Designing a minibinder against a SnoaL-like domain-containing protein

The target is a SnoaL-like domain-containing protein from Pseudomonadota.

Target sequence: MGKLYDTYQNLRQASLDRDDEAFLGFLTEDIEYHYHVGTRPLIGKEWVQKFLNKYREVTANPVWRVDNYAEKDNLLFVEGYEEYLDTRTNETIAHPYMGILEFHDGKIAKWRDYFEWDSKKEA

Starting binder: SDLERRIRELAAKVEEDPDAPLDYDEVEELVRELAARIRRGDRGDARTARLIYDLLQILGNLVMFAFFSGDKALIREFRDLDREAEAEFEAAR

Folding the sequences together gives this model.
Amino acid sequence: MGKLYDTYQNLRQASLDRDDEAFLGFLTEDIEYHYHVGTRPLIGKEWVQKFLNKYREVTANPVWRVDNYAEKDNLLFVEGYEEYLDTRTNETIAHPYMGILEFHDGKIAKWRDYFEWDSKKEA
Amino acid sequence: SDLERRIRELAAKVEEDPDAPLDYDEVEELVRELAARIRRGDRGDARTARLIYDLLQILGNLVMFAFFSGDKALIREFRDLDREAEAEFEAAR
Repeated sequence: MGKLYDTYQNLRQASLDRDDEAFLGFLTEDIEYHYHVGTRPLIGKEWVQKFLNKYREVTANPVWRVDNYAEKDNLLFVEGYEEYLDTRTNETIAHPYMGILEFHDGKIAKWRDYFEWDSKKEA
Repeated sequence: SDLERRIRELAAKVEEDPDAPLDYDEVEELVRELAARIRRGDRGDARTARLIYDLLQILGNLVMFAFFSGDKALIREFRDLDREAEAEFEAAR
């Protein structure tokens, strides 16, 4: 198991545990976070914290599955599946994803999340 | 100017309360008015650069919160406006 992937798994567990302090601790101060590629990224932990606050407020029942990964130099590539309940609409948001994470000094400095967004889980 | 005042007031409102209800038609109008001003050649001064920054922060906030709404049309609309504003700023360099 790769060192970058181990860190990603710990970050994923922190998110599932709703432990924002631990989650942010895996990031650089100037993290460039593309929560959805095609949308302007969030820069810095302050904006990532705002993202986490909203996520906590309006979601439930998270699934963050990792199916495959690869490491090259300081880059981690992952693919998997995500879902969560939107508690405002009672609809499940669900999609496969691919992620590219760039590490600097053992922390995530850039993170790009690629997916075609689908707000509804079909029966 | 009136455009500058409106943008700064809206930016201050969002900074005070990121969840404050906004008039999306007004935000769209302000983006279009600022883009028109930049196209007329008023693009290179610090005052214009600050207005661009303020509008991009507002749009970034709106797009992020719209993402959680599950409303794909709204997300596309604000991303398109955000990209248009960024393109105008880039062209001004």

All structures and outcomes here are computed, and none has been confirmed by experiment.

1. What happens when the starting binder, the first parent, takes the swaps L56R and F67L in helix 3? L56 makes a backbone hydrogen bond to target R40, and F67 rests against target Y35, H36, F115 and W117. Prediction: The modelled interface deteriorates, and the variant cannot be placed reliably on the target. Charge repulsion near R40 or loss of the aromatic ring could be responsible, but the two cannot be separated.

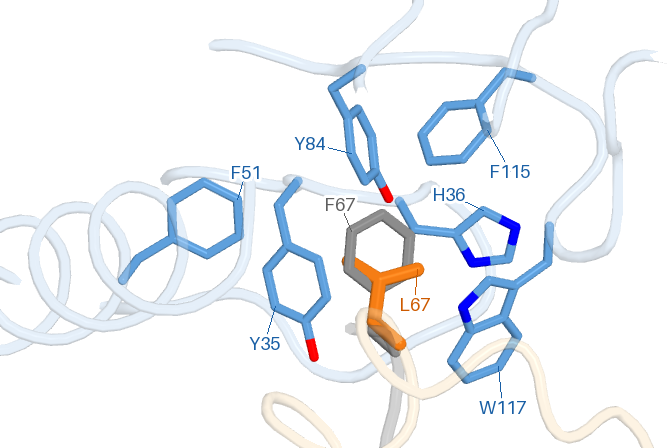
The binder's F67L swap near target Y35, H36, F115 and W117, with the old side chain in gray, the new one in orange and target residues in blue. In every panel, a dashed line is a polar contact in that particular model; the text goes by what most predictions agree on, which may be fewer bonds.

2. What does G60T do in helix 3, where the binder's glycine only grazes target R40? Prediction: The modelled interaction gets stronger. T60 lies against target R40 and W47, although binder L56 loses its hydrogen bond to R40. Threonine probably fills space that glycine, with no side chain, leaves empty. This variant becomes the parent.

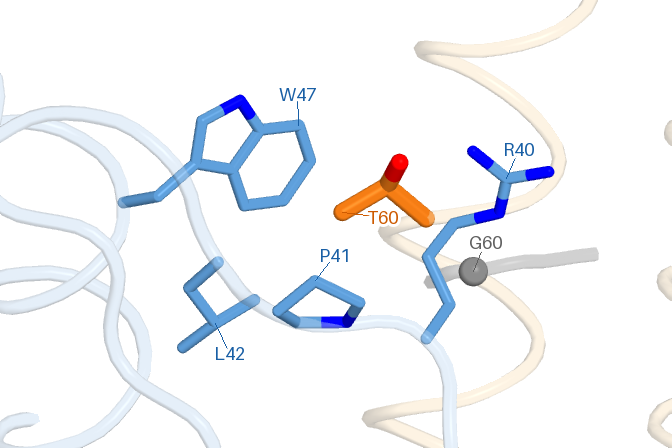
G60T on the binder, with target R40, P41, L42 and W47.

3. Binder Q57, also in helix 3, leans on target W47. Does shortening it with Q57N matter? Prediction: The swap is expected to be neutral, and the parent stays. N57 still reaches W47, while binder M64 loses touch with target Y35. Either length of amide side chain seems adequate beside the tryptophan.

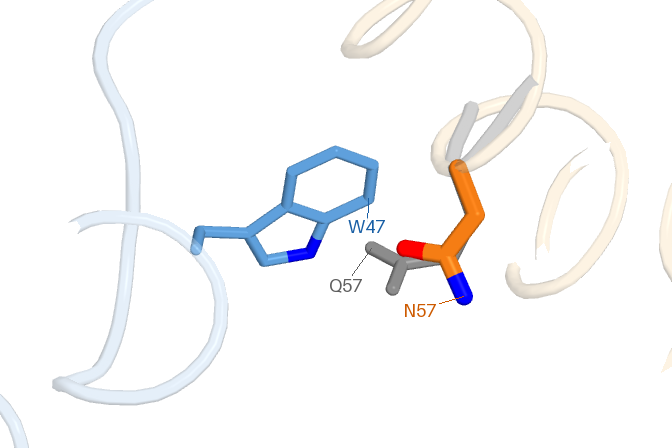
Q57N on the binder, beside target W47.

4. In helix 3, binder M64 sits among target Y35, L42, W47, K50 and F51. How does M64L fare? Prediction: The modelled interface is about as good as before, so the swap is not kept. L64 retains those neighbours except K50, and binder V63 now meets target T39. Leucine plausibly suits this largely hydrophobic patch as well as methionine does.

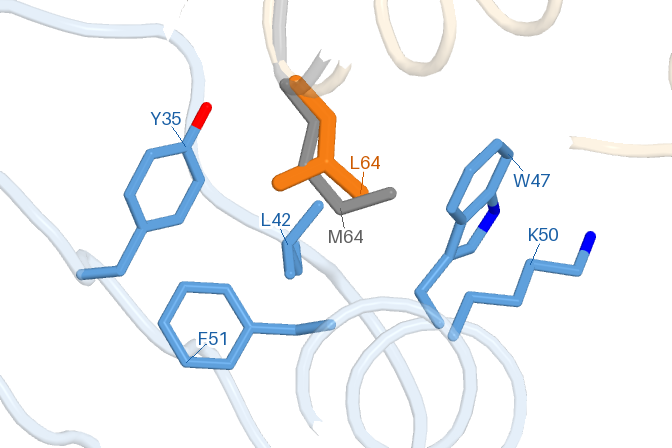
M64L on the binder, among target Y35, L42, W47, K50 and F51.

5. What if M64I puts a side chain that branches closer to the backbone into that same patch? Prediction: The modelled interaction holds roughly steady, and the parent is retained. I64 touches target L42, W47, F51 and K54. Among other changes, binder T60 trades packing for a hydrogen bond with target R40, while binder K72 and E86 lose salt bridges to target D118 and R40, respectively. Gains and losses may cancel.

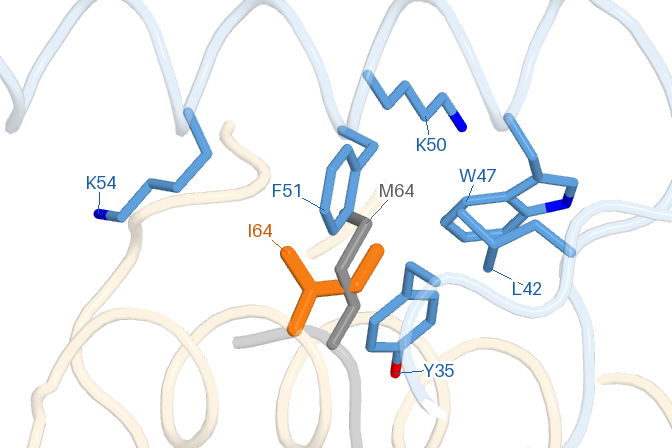
M64I on the binder, with target Y35, L42, W47, K50, F51 and K54.

6. Binder F67 contacts the rings of target Y35, H36, F115 and W117. What comes of adding a hydroxyl with F67Y? Prediction: This swap is computed to be neutral and is not carried forward. Y67 has the same partners, though binder M64 slips away from target Y35. The retained ring probably does the same job, with the hydroxyl adding little.

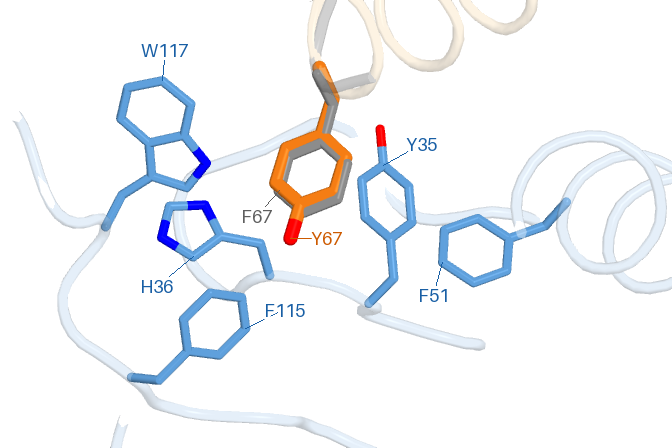
F67Y on the binder, with target Y35, H36, F51, F115 and W117.

7. How do F67L and K72F behave together? Binder F67 faces that aromatic cluster, and K72, in helix 4, forms a salt bridge with target D118. Prediction: The modelled interaction gets weaker. L67 keeps the phenylalanine's partners, while F72 leaves D118 for target W117. Binder E86 also loses its salt bridge to target R40. Lost charge pairs or a poorer fit of leucine could explain the result, but neither swap is tested alone.

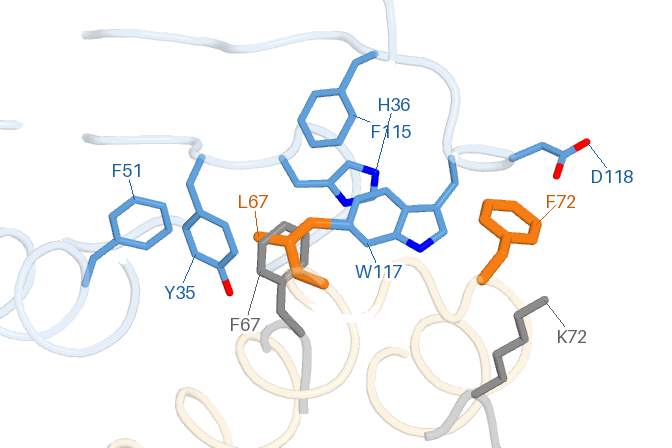
F67L and K72F on the binder, with target Y35, H36, F115, W117 and D118.

8. What about F67V alone, replacing the binder's ring beside target Y35, H36, F115 and W117? Prediction: The swap is expected to be deleterious. V67 touches the first three but misses W117, and several contacts elsewhere rearrange. Valine is probably too short to span the cluster, and it is also a relatively poor helix former.

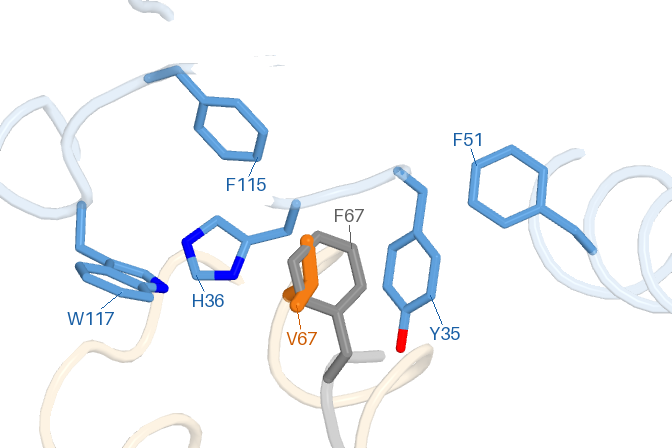
F67V on the binder, facing target Y35, H36, F51, F115 and W117.

9. Binder S69, in helix 3, makes only glancing contact with target R88. What does S69G do? Prediction: The modelled interface deteriorates. G69 remains at the fringe of R88, and the binder even gains some packing elsewhere, so the contacts do not explain the result. One possibility is that flexible glycine destabilizes the helix.

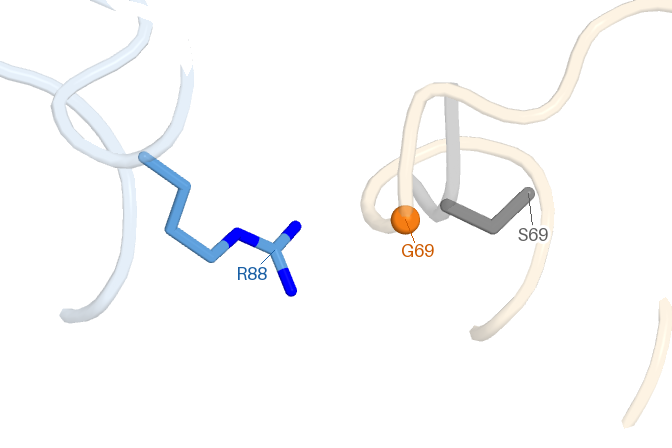
S69G on the binder, near target R88.

10. From helix 4, binder R79 hydrogen-bonds to the backbone of target G38. How does R79Y compare? Prediction: The modelled interaction is essentially unchanged, and the parent still carries only G60T. Y79 hydrogen-bonds to target H36 and lies along H36, G38 and T39. This target loop seems to accept either large side chain with a hydrogen-bonding tip.

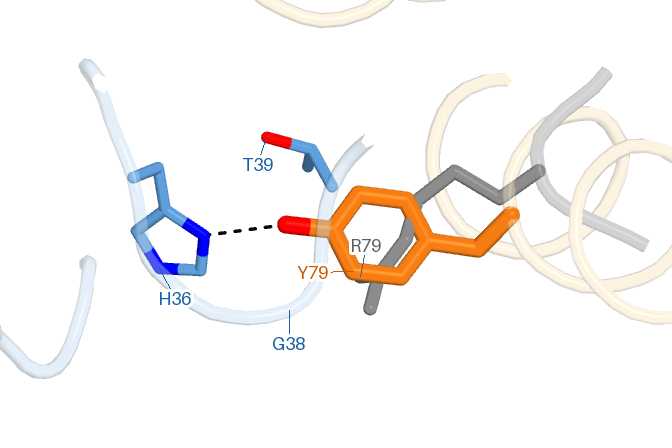
R79Y on the binder, alongside target H36, G38 and T39.

11. What follows when T60G is combined with S69G? Binder T60 rests on target R40 and W47, while S69 skims target R88. Prediction: The modelled interaction gets much weaker. G60 only brushes W47, and G69 scarcely reaches R88. The drop exceeds that for S69G alone, supporting the idea that threonine fills useful space at position 60.

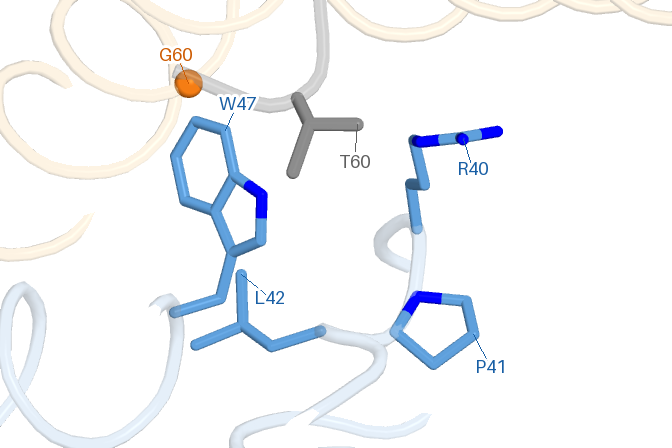
T60G on the binder, with target R40, P41, L42 and W47.

12. Binder D82, in helix 4, lies against target R40 and forms a salt bridge with it. What is the effect of D82I? Prediction: The modelled interface improves, making this variant the parent. I82 itself hardly contacts R40, and binder E86 loses its salt bridge there too. However, binder T60 switches from packing to hydrogen bonding with R40, and binder F67 and I75 gain contacts with target F51 and T39, respectively. The benefit may therefore be indirect, coming from how the surrounding interface settles.

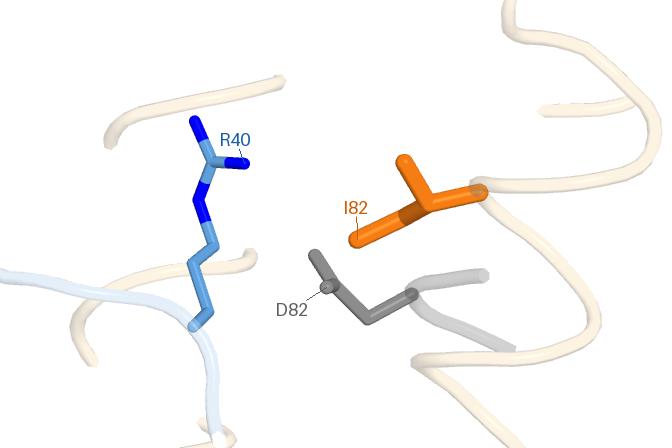
D82I on the binder, next to target R40.

13. How does F67V fare in this parent, where binder F67 touches target Y35, H36, F51, F115 and W117? Prediction: The swap is computed to be strongly deleterious. No dependable binding arrangement emerges, so new contacts cannot be read. As before, valine probably leaves too much of the aromatic site unfilled.

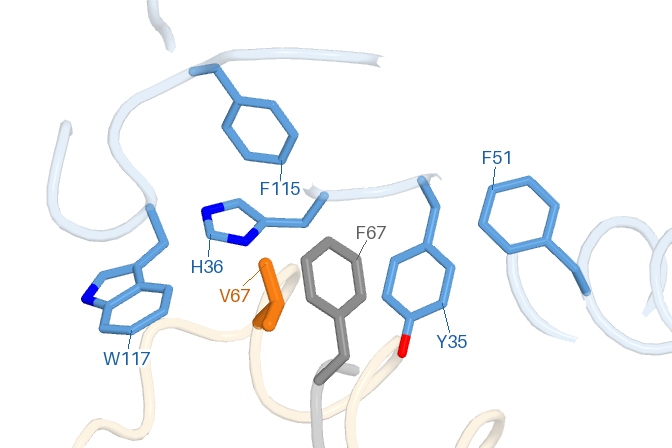
F67V on the binder, amid target Y35, H36, F51, F115 and W117.

14. And F67M, which offers those same target rings a long, flexible side chain in place of the binder's phenylalanine? Prediction: The modelled interface deteriorates sharply, and the binder's placement is uncertain. With the rest of this parent unchanged, methionine apparently cannot stand in for a flat, rigid ring.

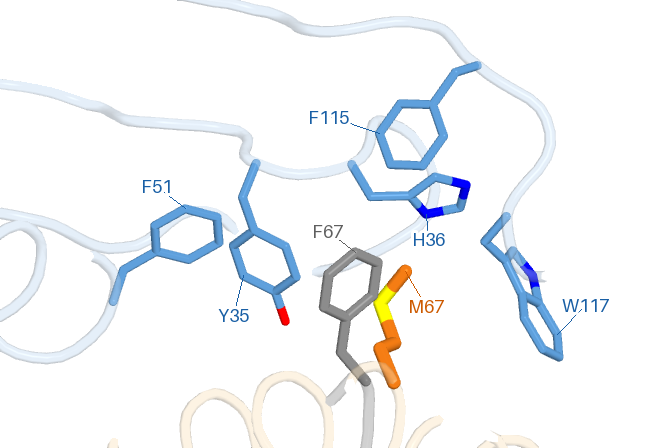
F67M on the binder, with target Y35, H36, F51, F115 and W117.

15. What happens when M64A accompanies F67M? In the parent, binder M64 touches target L42, K50 and F51, one helical turn from F67 in the aromatic cluster. Prediction: The pair is expected to be beneficial, and this variant becomes the parent. The binder shifts on the target. A64 contacts target Y35 and F51, with a backbone hydrogen bond to Y35. M67 meets target Y35, H36 and W117, with a backbone hydrogen bond to target Y84. Binder E15 gains a salt bridge to target K50, while binder D19 loses one to target K54. Since F67M alone fares so poorly, M64A is what makes the difference, perhaps by freeing room for a position that suits methionine. Whether M64A would help alone is unknown.

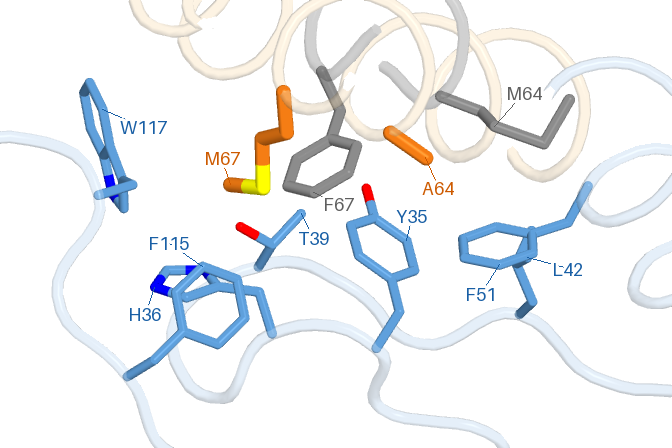
M64A and F67M on the binder, with target Y35, H36, L42, F51 and W117.

16. What do N61Y and K72R do together? Binder N61, in helix 3, touches target L42 and F51 and hydrogen-bonds to the backbone of target W47, while binder K72 lies against target W117 and D118. Prediction: The modelled interaction gets far weaker. Y61 contacts target W47, K50 and F51 without the hydrogen bond, and R72 forms a salt bridge with D118 but leaves W117. Binder F68 also parts from target K54. Tyrosine may be too bulky here, though either swap could be at fault.

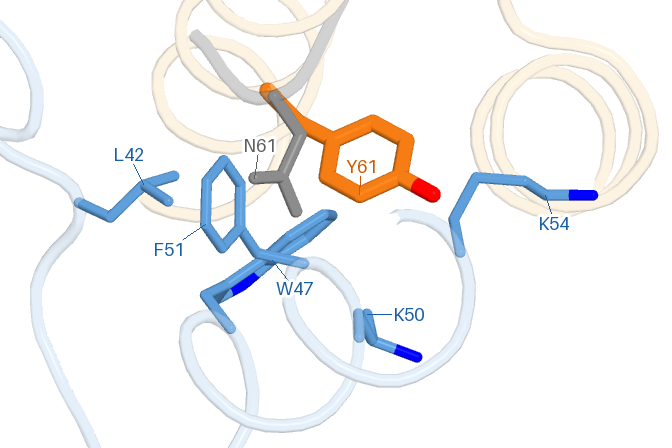
N61Y on the binder, with target L42, W47, K50, F51 and K54.

17. How does K72R fare when paired with I58N? Binder I58, in helix 3, sits against target W47, and K72 against target W117 and D118. Prediction: The combination is computed to be highly deleterious, leaving no trustworthy placement to inspect. Losing a hydrophobic partner for W47 is a plausible cause, but K72R is shared with the previous variant and may contribute to both results.

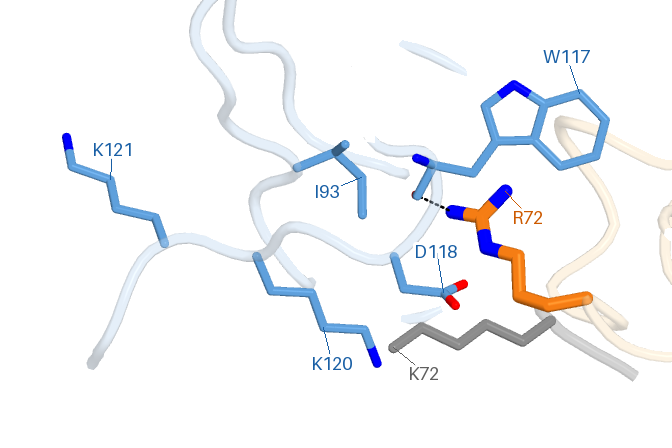
K72R on the binder, with target I93, W117, D118, K120 and K121.

The best design is variant 15, which carries G60T, M64A, F67M and D82I. Its interface is predicted with confidence and is modelled as far better than that of the starting binder.

Final binder: SDLERRIRELAAKVEEDPDAPLDYDEVEELVRELAARIRRGDRGDARTARLIYDLLQILTNLVAFAMFSGDKALIREFRDLIREAEAEFEAAR

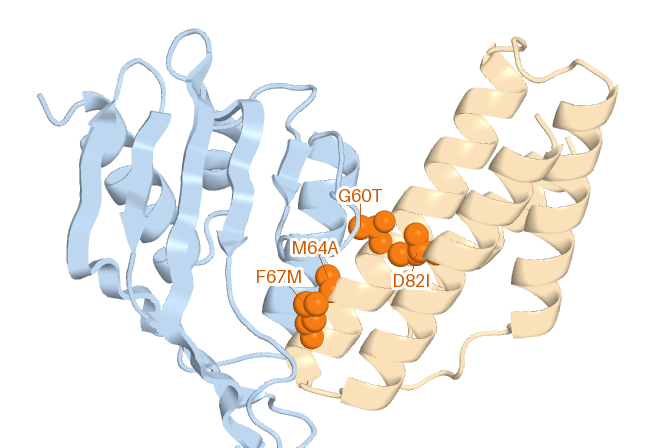
The whole final complex, with the target in pale blue, the binder in pale orange and the side chains that differ from the start as orange spheres.

The predictions favor a binder whose helix 3 covers the target's hydrophobic surface around Y35, L42, W47 and F51. At binder position 60 they prefer threonine, which can both pack and hydrogen-bond at target R40. Positions 64 and 67 are best chosen together. With methionine at 64, phenylalanine or tyrosine at 67 suits the target's Y35, H36 and W117 cluster, but the best combination is a small alanine at 64 with a flexible methionine at 67. Hydrophobic I58, hydrogen-bonding N61 and aromatic F68 also line this face of the binder, although their individual contributions are untested.

In helix 4, the predictions favor isoleucine over aspartate at binder position 82, despite the aspartate's salt bridge. Position 79 accepts arginine or tyrosine, and lysine is the safest choice at 72, since every paired swap replacing it fares worse. The choices to avoid in the binder are glycine at 60 or 69, valine at 67, and methionine at 67 while methionine remains at 64.